The target was a phosphate/phosphite/phosphonate ABC transporter substrate-binding protein from Tateyamaria.

Target sequence: MIAFLGMYDMPHAASAYDRLWAAIRDDLGAGPKNIDRSIDPWTAWQSLDLVLAQTCGLPYRARLFDQVNLVGTPDYGLRDCPKGYYYSYLVRRRGETRNLRDLVHGGTIAFNEPLSQSGWAAPVAYLADLGLGPVETMQTGAHLASARAVLAGHADYAAIDAITYLMWDYAEPQVFADLEAFTRTEPTPGLPFITSRTADPKPIAAAVTRAIDGLSAEDRDILMLKGLAQIPQESYRALPIPPLP

Starting nanobody, numbered sequentially rather than by an antibody scheme: QLQLQESGPGLVKPSETLSLTCTVSGGSISKSGYLWGWIRQPPGKGLEWIGHIVQSGYTDYNPSLENRVTISVDTSKNQFSLKLSSVTAADTAVYYCARGFAGGDYPESPDYWYRGQGTLVTVSS

Structure prediction before any mutation:
């Protein structure tokens, strides 16, 4: 049996995620004792032994939608955003004076990986709506590496998951002292919770909802969790597959 | 099944360069979506992330080590390597090669990496 909650499982949040999982597992009366932190996410997402995982909206709409059952989408309470939706901040070095068009045409976008909604699909869609697109690209492997690449001058801008950005600001506000979020992308469905195709998602959704409702005030602040929204598969699948970088 | 095997000298003299190679089997370094990295554990201490490389060649290093570390990849041999220059006794540790995952918001925590068996490197005269 597998539990994988690694999408926002940062060092400062790790104990809070362990407590959240323990509450879910105790409510269900089933599941692994611990979250698996080193499992290949694709192995977890596609396993028939999966109890609960979080995945990204792009892997879901591109590949997983007919292989897994949706449990629900956690709501992080982002401003100006439907429940369970999120967006990316576009970030640049503080003090950057180029307008967006010049920044895009003359600069390099850092992105974590091609199958990232927040890091790649969202900024591509945002720029496309403005008649723009990334010219030079740099794949960094992680949002934190993208932030470092921008700070170091190896890249000029990046898109960072807003939930990740806010969690970093909560934990280590100095990391972004010289980084500036200058706009954001349009809200899209957040990172959904999924289970095995052979599992009934309804009892799991109920257990997750009760576990989130029972979080201590401190754990709620650390995890940013407000509740569980039900966003249908069609809302995820309505979003485009971005071009390869 | 993915296997990671560290190789290289177990004894390095102070001020010299520590050099290790990781041979990857059961997976491909050239595939997108993965990080190929090095983690160490000094005697009696916790795990420390050294850095990683992606298939494109981009590297990200622990800021405390970045002036002394080089990670490189040889996709034709399905290997990646670590060079740590100007070593001292403080660099004595078990060194692990490891695989991480690109995408999303993985922190630099060593707990999120699939590690090889590890190899002890001692810095001593």
């Amino acid at each position: 049996m597998i539990a994988f909650l690694g999408m926002y499982d940062m060092p400062h949040a790790a104990s809070a995620y362990d407590r959240l999982w323990a509450a879910i597992r105790d409510d269900l009366g089933a599941g692994p004792k611990n979250i698996d932190r080193s499992i290949d996410p694709w192995t977890a997402w596609q396993s028939l032994d999966l109890v609960l995982a979080q995945t990204c909206g792009l892997p879901y709409r591109a590949r997983l939608f007919d292989q897994v059952n949706l449990v629900g989408t956690p709501d992080y309470g982002l401003r100006d955003c439907p429940k369970g939706y999120y967006y990316s901040y576009l970030v640049r070095r503080r003090g950057e004076t180029r307008n967006l068009r010049d920044l895009v045409h003359g600069g390099t976008i850092a992105f974590n990986e091609p199958l990232s909604q927040s890091g790649w699909a969202a900024p591509v869609a945002y720029l496309a709506d403005l008649g723009l697109g990334p010219v030079e690209t740099m794949q960094t492997g992680a949002h934190l590496a993208s932030a470092r690449a921008v700070l170091a001058g190896h890249a000029d801008y990046a898109a960072i998951d807003a939930i990740t950005y806010l969690m970093w600001d909560y934990a280590e506000p100095q990391v972004f002292a010289d980084l500036e979020a200058f706009t954001r992308t349009e809200p899209t469905p957040g990172l959904p919770f999924i289970t095995s195709r052979t599992a009934d998602p309804k009892p799991i959704a109920a257990a997750v909802t009760r576990a989130i409702d029972g979080l201590s005030a401190e754990d709620r602040d650390i995890l940013m969790l407000k509740g569980l929204a039900q966003i249908p598969q069609e809302s995820y699948r309505a979003l485009p597959i971005p071009p390869l970088p | 099944q993915l296997q990671l095997q560290e190789s290289g000298p177990g004894l390095v003299k102070p001020s010299e360069t520590l050099s290790l190679t990781c041979t990857v089997s059961g997976g491909s370094i050239s595939k997108s979506g993965y990080l190929w990295g090095w983690i160490r554990q000094p005697p009696g201490k916790g795990l420390e992330w050294i850095g990683h490389i992606v298939q494109s060649g981009y590297t990200d290093y622990n800021p405390s080590l970045e002036n002394r570390v080089t990670i490189s990849v040889d996709t034709s041999k399905n290997q990646f390597s670590l060079k740590l220059s100007s070593v001292t006794a403080a660099d004595t540790a078990v060194y692990y090669c490891a695989r991480g995952f690109a995408g999303g918001d993985y922190p630099e925590s060593p707990d999120y990496w699939y590690r090889g068996q590890g190899t002890l490197v001692t810095v001593s005269s």

All structures and binding effects described here were predicted by computation, and none was measured.

## Variant 1: A102N/G104T/Y106A/W113N

Four replacements were made in CDR3 of the starting design, the first parent. Binder Ala102 had rested against target Glu113 and Gly141, and Tyr106 against target Phe4 and Pro41, while Gly104 only grazed the surface and Trp113 made no lasting contact. Predicted binding was greatly reduced, and no reliable binding pose emerged. Losing the aromatic ring or crowding the two small positions could have been responsible, but the effects were not separable.

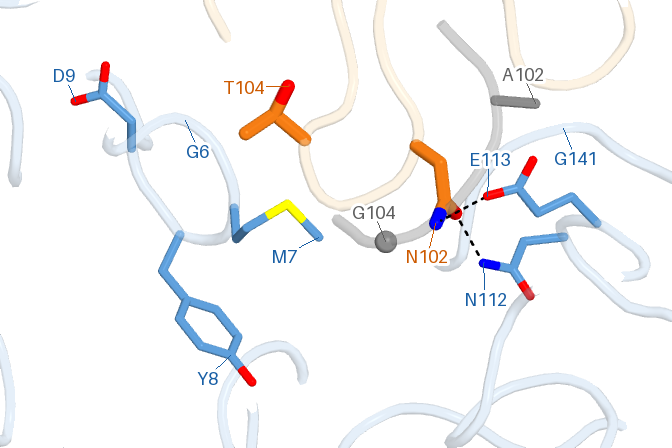
A102N and G104T are shown near target Met7, Asn112, Glu113 and Gly141, with old side chains gray, new ones orange and target residues blue. Each close-up shows one of several predicted models, with close polar atoms joined by dashes; the description keeps to bonds found in a majority of the models.

## Variant 2: D60W

D60W replaced a CDR2 aspartate that touched target Ala145 and formed a salt bridge with target Arg148. The result was a large reduction in predicted binding. The nanobody could not be placed with confidence, plausibly because tryptophan removed the charge pairing while adding considerable bulk beside a target helix.

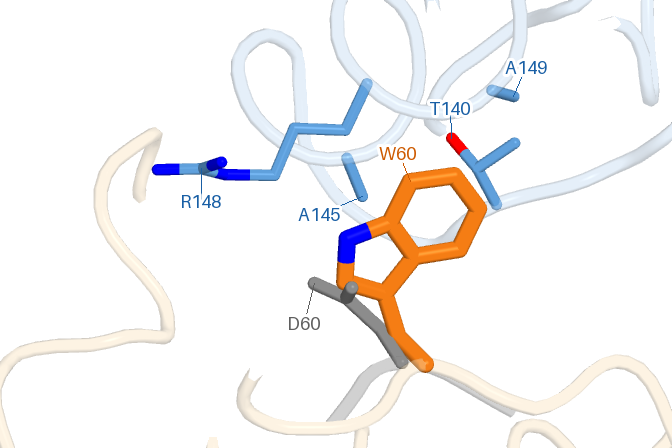
D60W is shown with target Thr140, Ala145 and Arg148.

## Variant 3: Y58W

Tyr58, also in CDR2, lay against target Met138 and Thr140. Y58W sharply reduced predicted binding and left no dependable pose. Aromatic character alone was evidently insufficient, and the larger indole may not have fitted the available space.

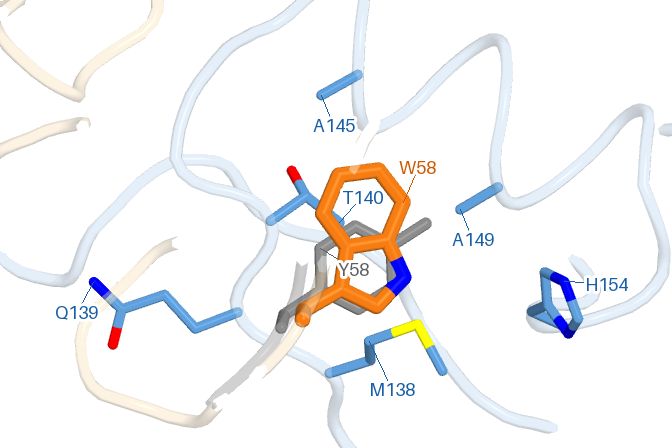
Y58W appears beside target Met138, Gln139 and Thr140.

## Variant 4: G103D/Y106F/E108D/S109R

In the parent's CDR3, Gly103 skimmed target Asn112, Glu113 and Gly141, and Tyr106 met target Phe4 and Pro41. Binder Glu108 touched target Leu144 and paired with Arg148, while Ser109 contacted target Pro11. Replacing all four greatly reduced predicted binding, and the pose became uncertain. An aspartate near target Glu113 might have been repelled, although that replacement was never examined alone.

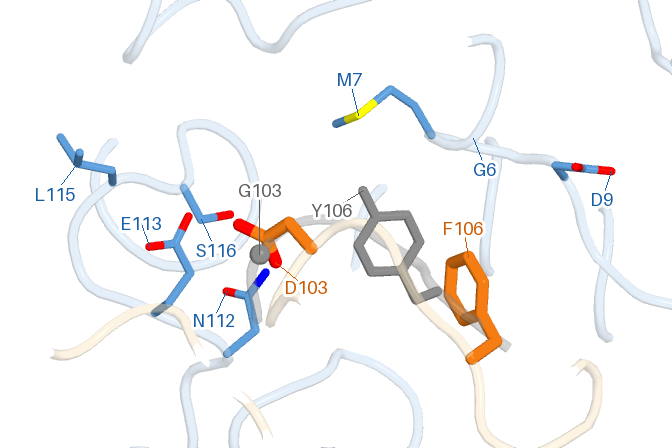
Y106F and G103D are superimposed on the parent's pose near target Gly6, Met7, Asn112 and Glu113.

## Variant 5: E108D

E108D alone shortened the binder side chain that reached target Leu144 and Arg148. Predicted binding was essentially unchanged, and the parent was retained. Asp108 kept the salt bridge but lost the leucine contact, and a hydrogen bond between binder Tyr112 and target Asp9 also disappeared. Those contacts seemed dispensable here, and E108D by itself could not explain variant 4.

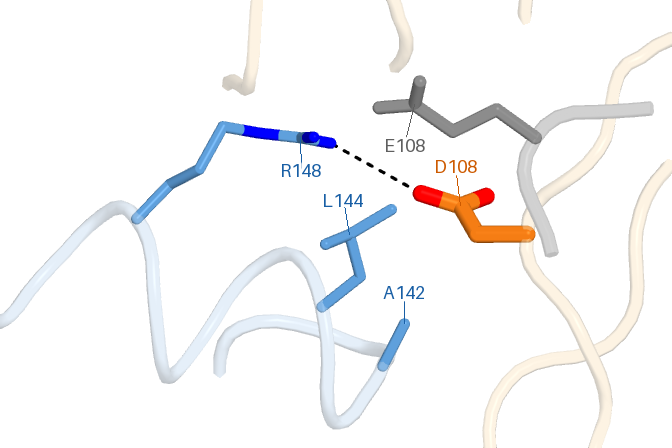
E108D is drawn with target Ala142, Leu144 and Arg148.

## Variant 6: F101H

F101H put a smaller, more polar ring in place of the CDR3 phenylalanine lying against target Asp40 and Pro41. This left predicted binding about the same, and the replacement was not carried forward. His101 kept only the proline contact, but binder Tyr34 now touched target Asp40, and binder Arg99 hydrogen-bonded to the backbone of target Ser38. The gains may have offset the loss.

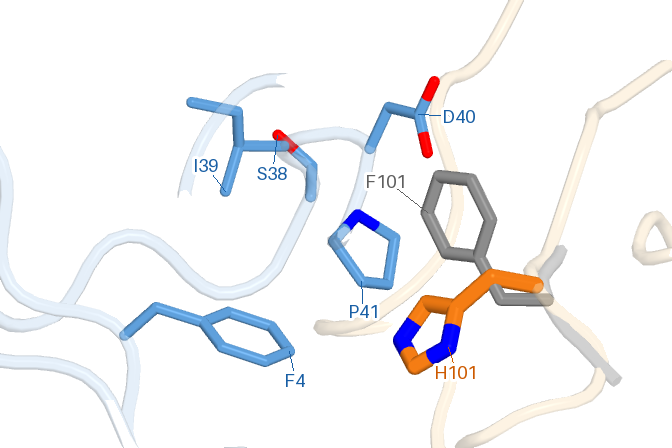
F101H is shown alongside target Ser38, Asp40 and Pro41.

## Variant 7: D60Y

D60Y substituted tyrosine for the binder aspartate that contacted target Ala145 and Arg148. Predicted binding was strongly reduced, with no credible pose. As with tryptophan, a neutral ring seemed a poor substitute for the salt bridge, though lost charge could not be distinguished from added size.

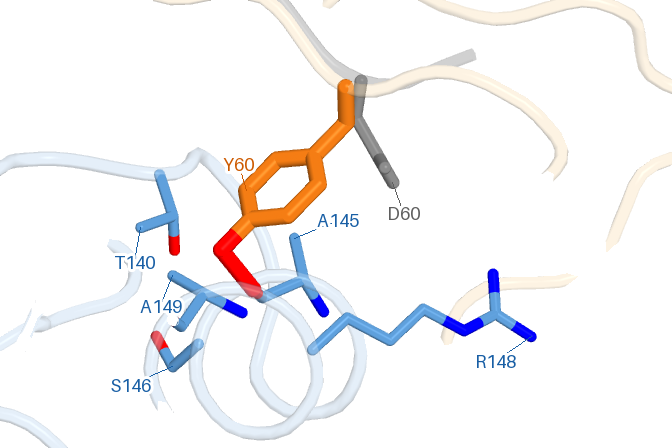
D60Y appears with target Ala145, Ser146 and Arg148.

## Variant 8: V54H

Val54 in CDR2 made only glancing contact with target Gln139, Thr140 and Gly141. V54H improved predicted binding, and this variant became the parent. His54 settled against all three residues and hydrogen-bonded to target Glu113, suggesting that a longer, polar side chain suited a surface that valine scarcely reached.

The pose also shifted. Framework Trp49 met target Arg148, binder Tyr58 reached target Ala145, and binder Gly103 formed a backbone hydrogen bond with target Gly141. Binder Glu108 lost both its leucine contact and its salt bridge.

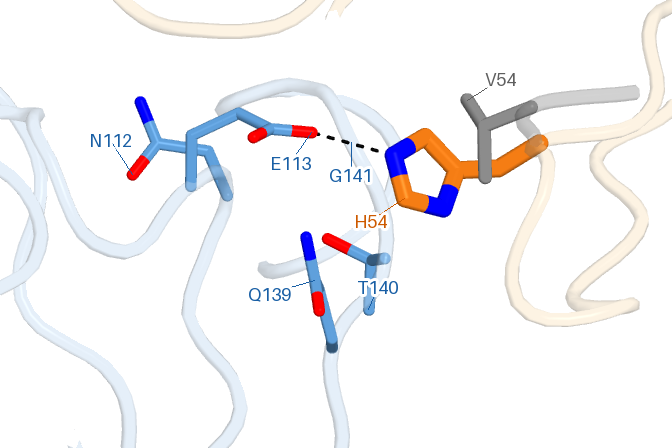
V54H is shown with target Glu113, Gln139, Thr140 and Gly141.

## Variant 9: F101Y

F101Y added a hydroxyl to the binder ring resting on target Asp40 and Pro41. Predicted binding improved, and the replacement joined V54H in the parent. Tyr101 preserved both contacts and hydrogen-bonded to Asp40, which also gained a salt bridge with binder Arg99, while binder Tyr58 left target Ala145. Unlike histidine, tyrosine apparently supplied polarity without sacrificing packing.

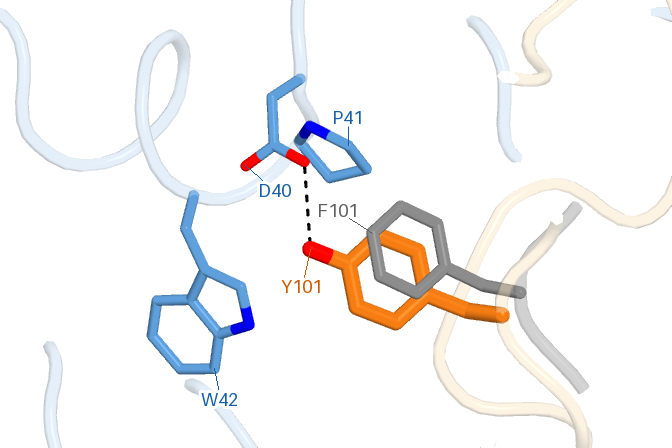
F101Y is drawn beside target Asp40, Pro41 and Trp42.

## Variant 10: S109R

S109R introduced a long, positively charged side chain where the CDR3 serine lightly brushed target Asp9 and Pro11. A large reduction in predicted binding followed. Arg109 lay against Pro11 without forming a salt bridge, and the pose moved. Binder Asp105 gained a hydrogen bond to target Ser118, but binder Arg99 and Tyr101 lost their polar interactions with target Asp40, which may have outweighed the gains.

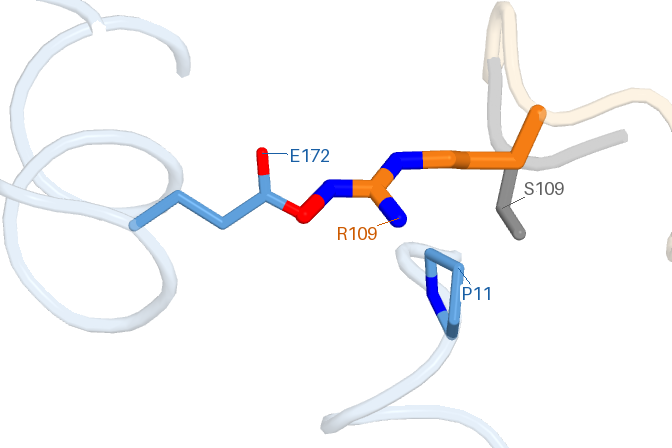
S109R is shown near target Pro11 and Glu172, with the parent superimposed on the new pose.

## Variant 11: P107F

Pro107 in CDR3 sat against target Phe4, Gly6 and Met7. With P107F, predicted binding was greatly reduced. In an altered pose, Phe107 made a backbone hydrogen bond with target Gly6 and contacted target Asp9, Met10, Pro11 and Leu144. However, both polar interactions with target Asp40 were lost, as was the contact of binder Leu35 with target Gly141. Accommodating the ring in this parent probably cost more elsewhere than it returned locally.

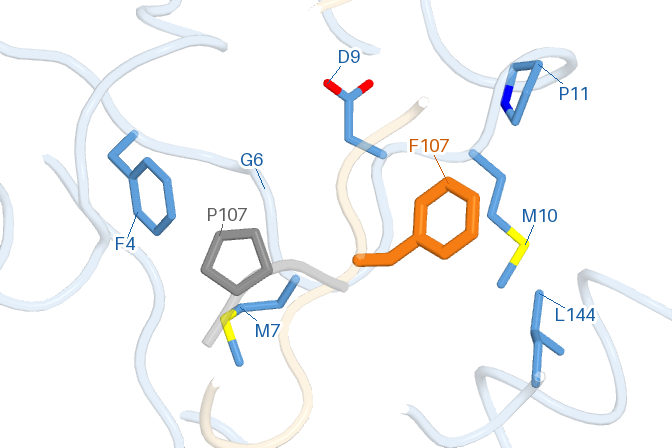
P107F appears among target Gly6, Met10, Pro11 and Leu144.

## Variant 12: H54Y/Q55Y/D105Y/Y112D

In CDR2, His54 hydrogen-bonded to target Glu113, and Gln55 grazed target Glu113 and Gln139. In CDR3, Asp105 touched target Cys56, Leu58 and Pro59, while Tyr112 contacted target Phe4, Gly6 and Arg37 and hydrogen-bonded to Asp9. Together, the four replacements severely reduced predicted binding and gave no trustworthy pose. Three new tyrosines may have crowded the interface, or binder Asp112 may have repelled target Asp9.

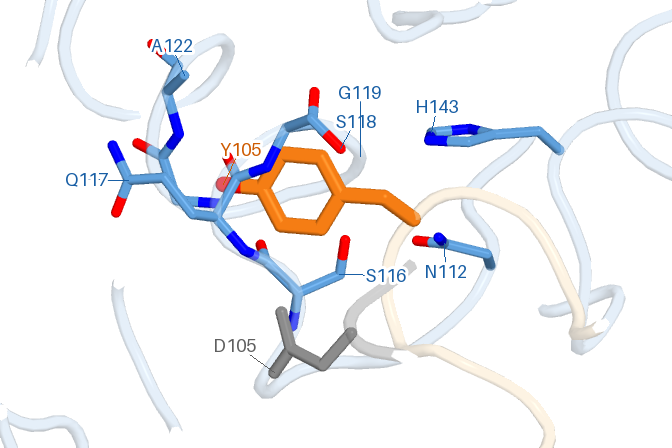
D105Y is overlaid on the parent's pose near target Asn112, Ser116, Ser118 and His143.

## Variant 13: Y58A/G103A/P107F/S109R

Binder Tyr58 rested on target Met138 and Thr140, and Gly103 shared a backbone hydrogen bond with target Gly141. Binder Pro107 contacted target Phe4, Gly6 and Met7, while Ser109 skimmed target Asp9 and Pro11. Predicted binding improved when all four were replaced, making this variant the parent.

In the shifted pose, Ala58 kept the tyrosine's partners and Ala103 met target Pro41. Phe107 contacted target Met10, Leu144, Thr164 and Trp168, a largely hydrophobic group suited to its ring, and formed a backbone hydrogen bond with target Gly6. Arg109 made a salt bridge with target Asp9 and hydrogen-bonded to its backbone, despite the nearby positive charge of target Arg37. Binder His54 switched its hydrogen bond from target Glu113 to Gln139, the Gly104 backbone bonded to target Asn112, and binder Arg99 lost its salt bridge.

P107F and S109R had each been strongly unfavorable alone, so their effects depended on context. The two alanines, or the pairing of the larger residues, may have allowed the loop to sit differently, but no single replacement could be credited.

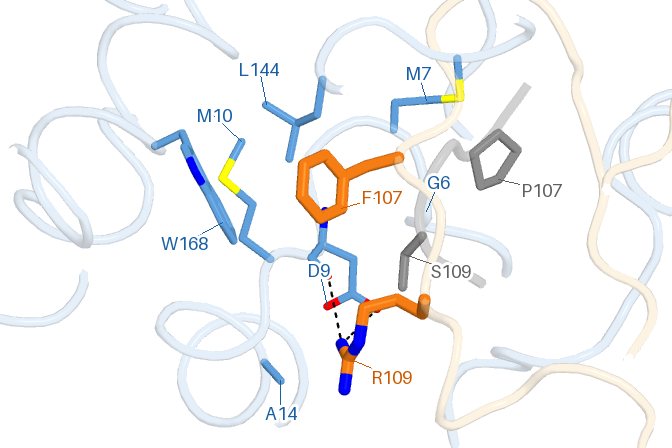
P107F and S109R are shown with target Gly6, Asp9, Met10, Leu144 and Trp168.

## Variant 14: H54Q/D60I/A102K/Y112E

Binder His54 contacted target Gln139 and Thr140, and Asp60 paired with target Arg148. In CDR3, Ala102 lay against target Glu113 and Gly141, while Tyr112 touched target Arg37 and bonded through its backbone to target Ser38. The combination greatly reduced predicted binding, and no pose could be assigned confidently. Removal of the Asp60 salt bridge was a plausible contributor, consistent with variants 2 and 7, but the other replacements could also have mattered.

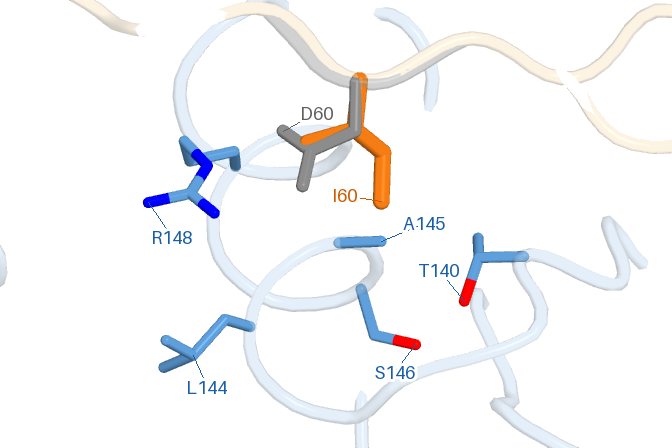
D60I is placed on the parent's pose beside target Leu144, Ala145 and Arg148.

## Variant 15: S56T/D60F/E108K/Y112R

Binder Ser56 hydrogen-bonded to the backbone of target Gln139, and Glu108 lightly touched target Ala142 and Leu144. Binder Asp60 and Tyr112 contacted target Arg148 and Arg37, respectively. Predicted binding was again much reduced, without a reliable pose. Removing two acids and adding two bases probably suited these arginine-bearing surfaces poorly, although the individual effects remained unresolved.

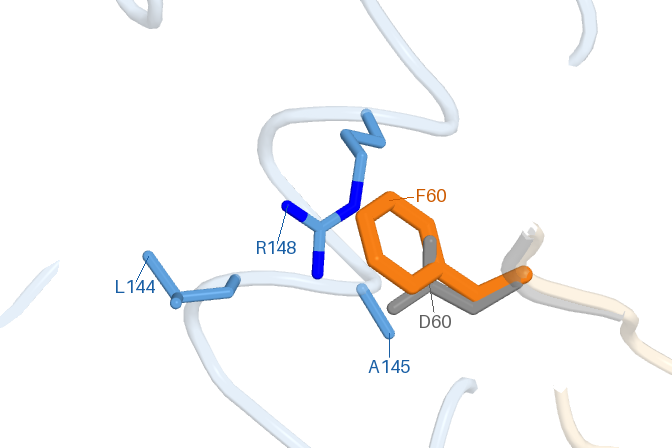
D60F is superimposed on the parent's pose with target Leu144, Ala145 and Arg148.

## Variant 16: K31G/Y101F/F107P/R109S

This variant replaced Lys31 in CDR1, which had no persistent target contact, and returned three CDR3 positions to their starting residues. Tyr101 had touched target Ile39, Asp40 and Pro41, Phe107 had occupied the target's hydrophobic patch, and Arg109 had paired with target Asp9. The replacements sharply reduced predicted binding and left the pose undetermined. The rearranged loop may have depended on the three reverted side chains, though an effect of K31G could not be excluded.

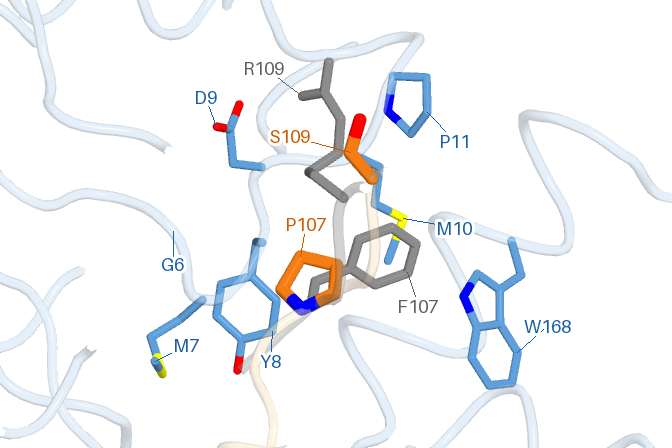
F107P and R109S are drawn with target Gly6, Asp9, Met10, Pro11 and Trp168.

## The resulting design and the target's preferences

The best design overall was variant 13, with the sequence: QLQLQESGPGLVKPSETLSLTCTVSGGSISKSGYLWGWIRQPPGKGLEWIGHIHQSGATDYNPSLENRVTISVDTSKNQFSLKLSSVTAADTAVYYCARGYAAGDYFERPDYWYRGQGTLVTVSS

It carried V54H/Y58A/F101Y/G103A/P107F/S109R. Its predicted binding was greatly improved over the start, and its interface was modelled with confidence.

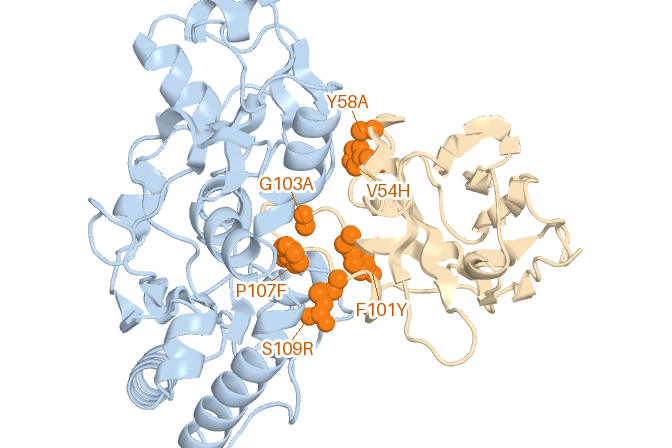
The whole final complex is shown with the target pale blue, the binder pale orange and side chains differing from the start as orange spheres.

In CDR2, the predictions favored histidine at position 54 against target Gln139 and Thr140, and aspartate at 60 opposite target Arg148. Position 58 accommodated tyrosine or, in the final combination, alanine.

In CDR3, they favored tyrosine at 101 beside target Asp40 and Pro41. Phenylalanine at 107 on the hydrophobic patch and arginine at 109 beside target Asp9 were favored only when introduced together with Y58A/G103A. The best design also had small residues at 102 to 104, Asp105 hydrogen-bonded to target Tyr86, Ser116, Ser118 and His143, and tyrosines at 106 and 112, although none of these positions was varied alone.

The predictions argued against tryptophan at 58, against bulky neutral residues in place of Asp60, and against introducing either Phe107 or Arg109 on its own.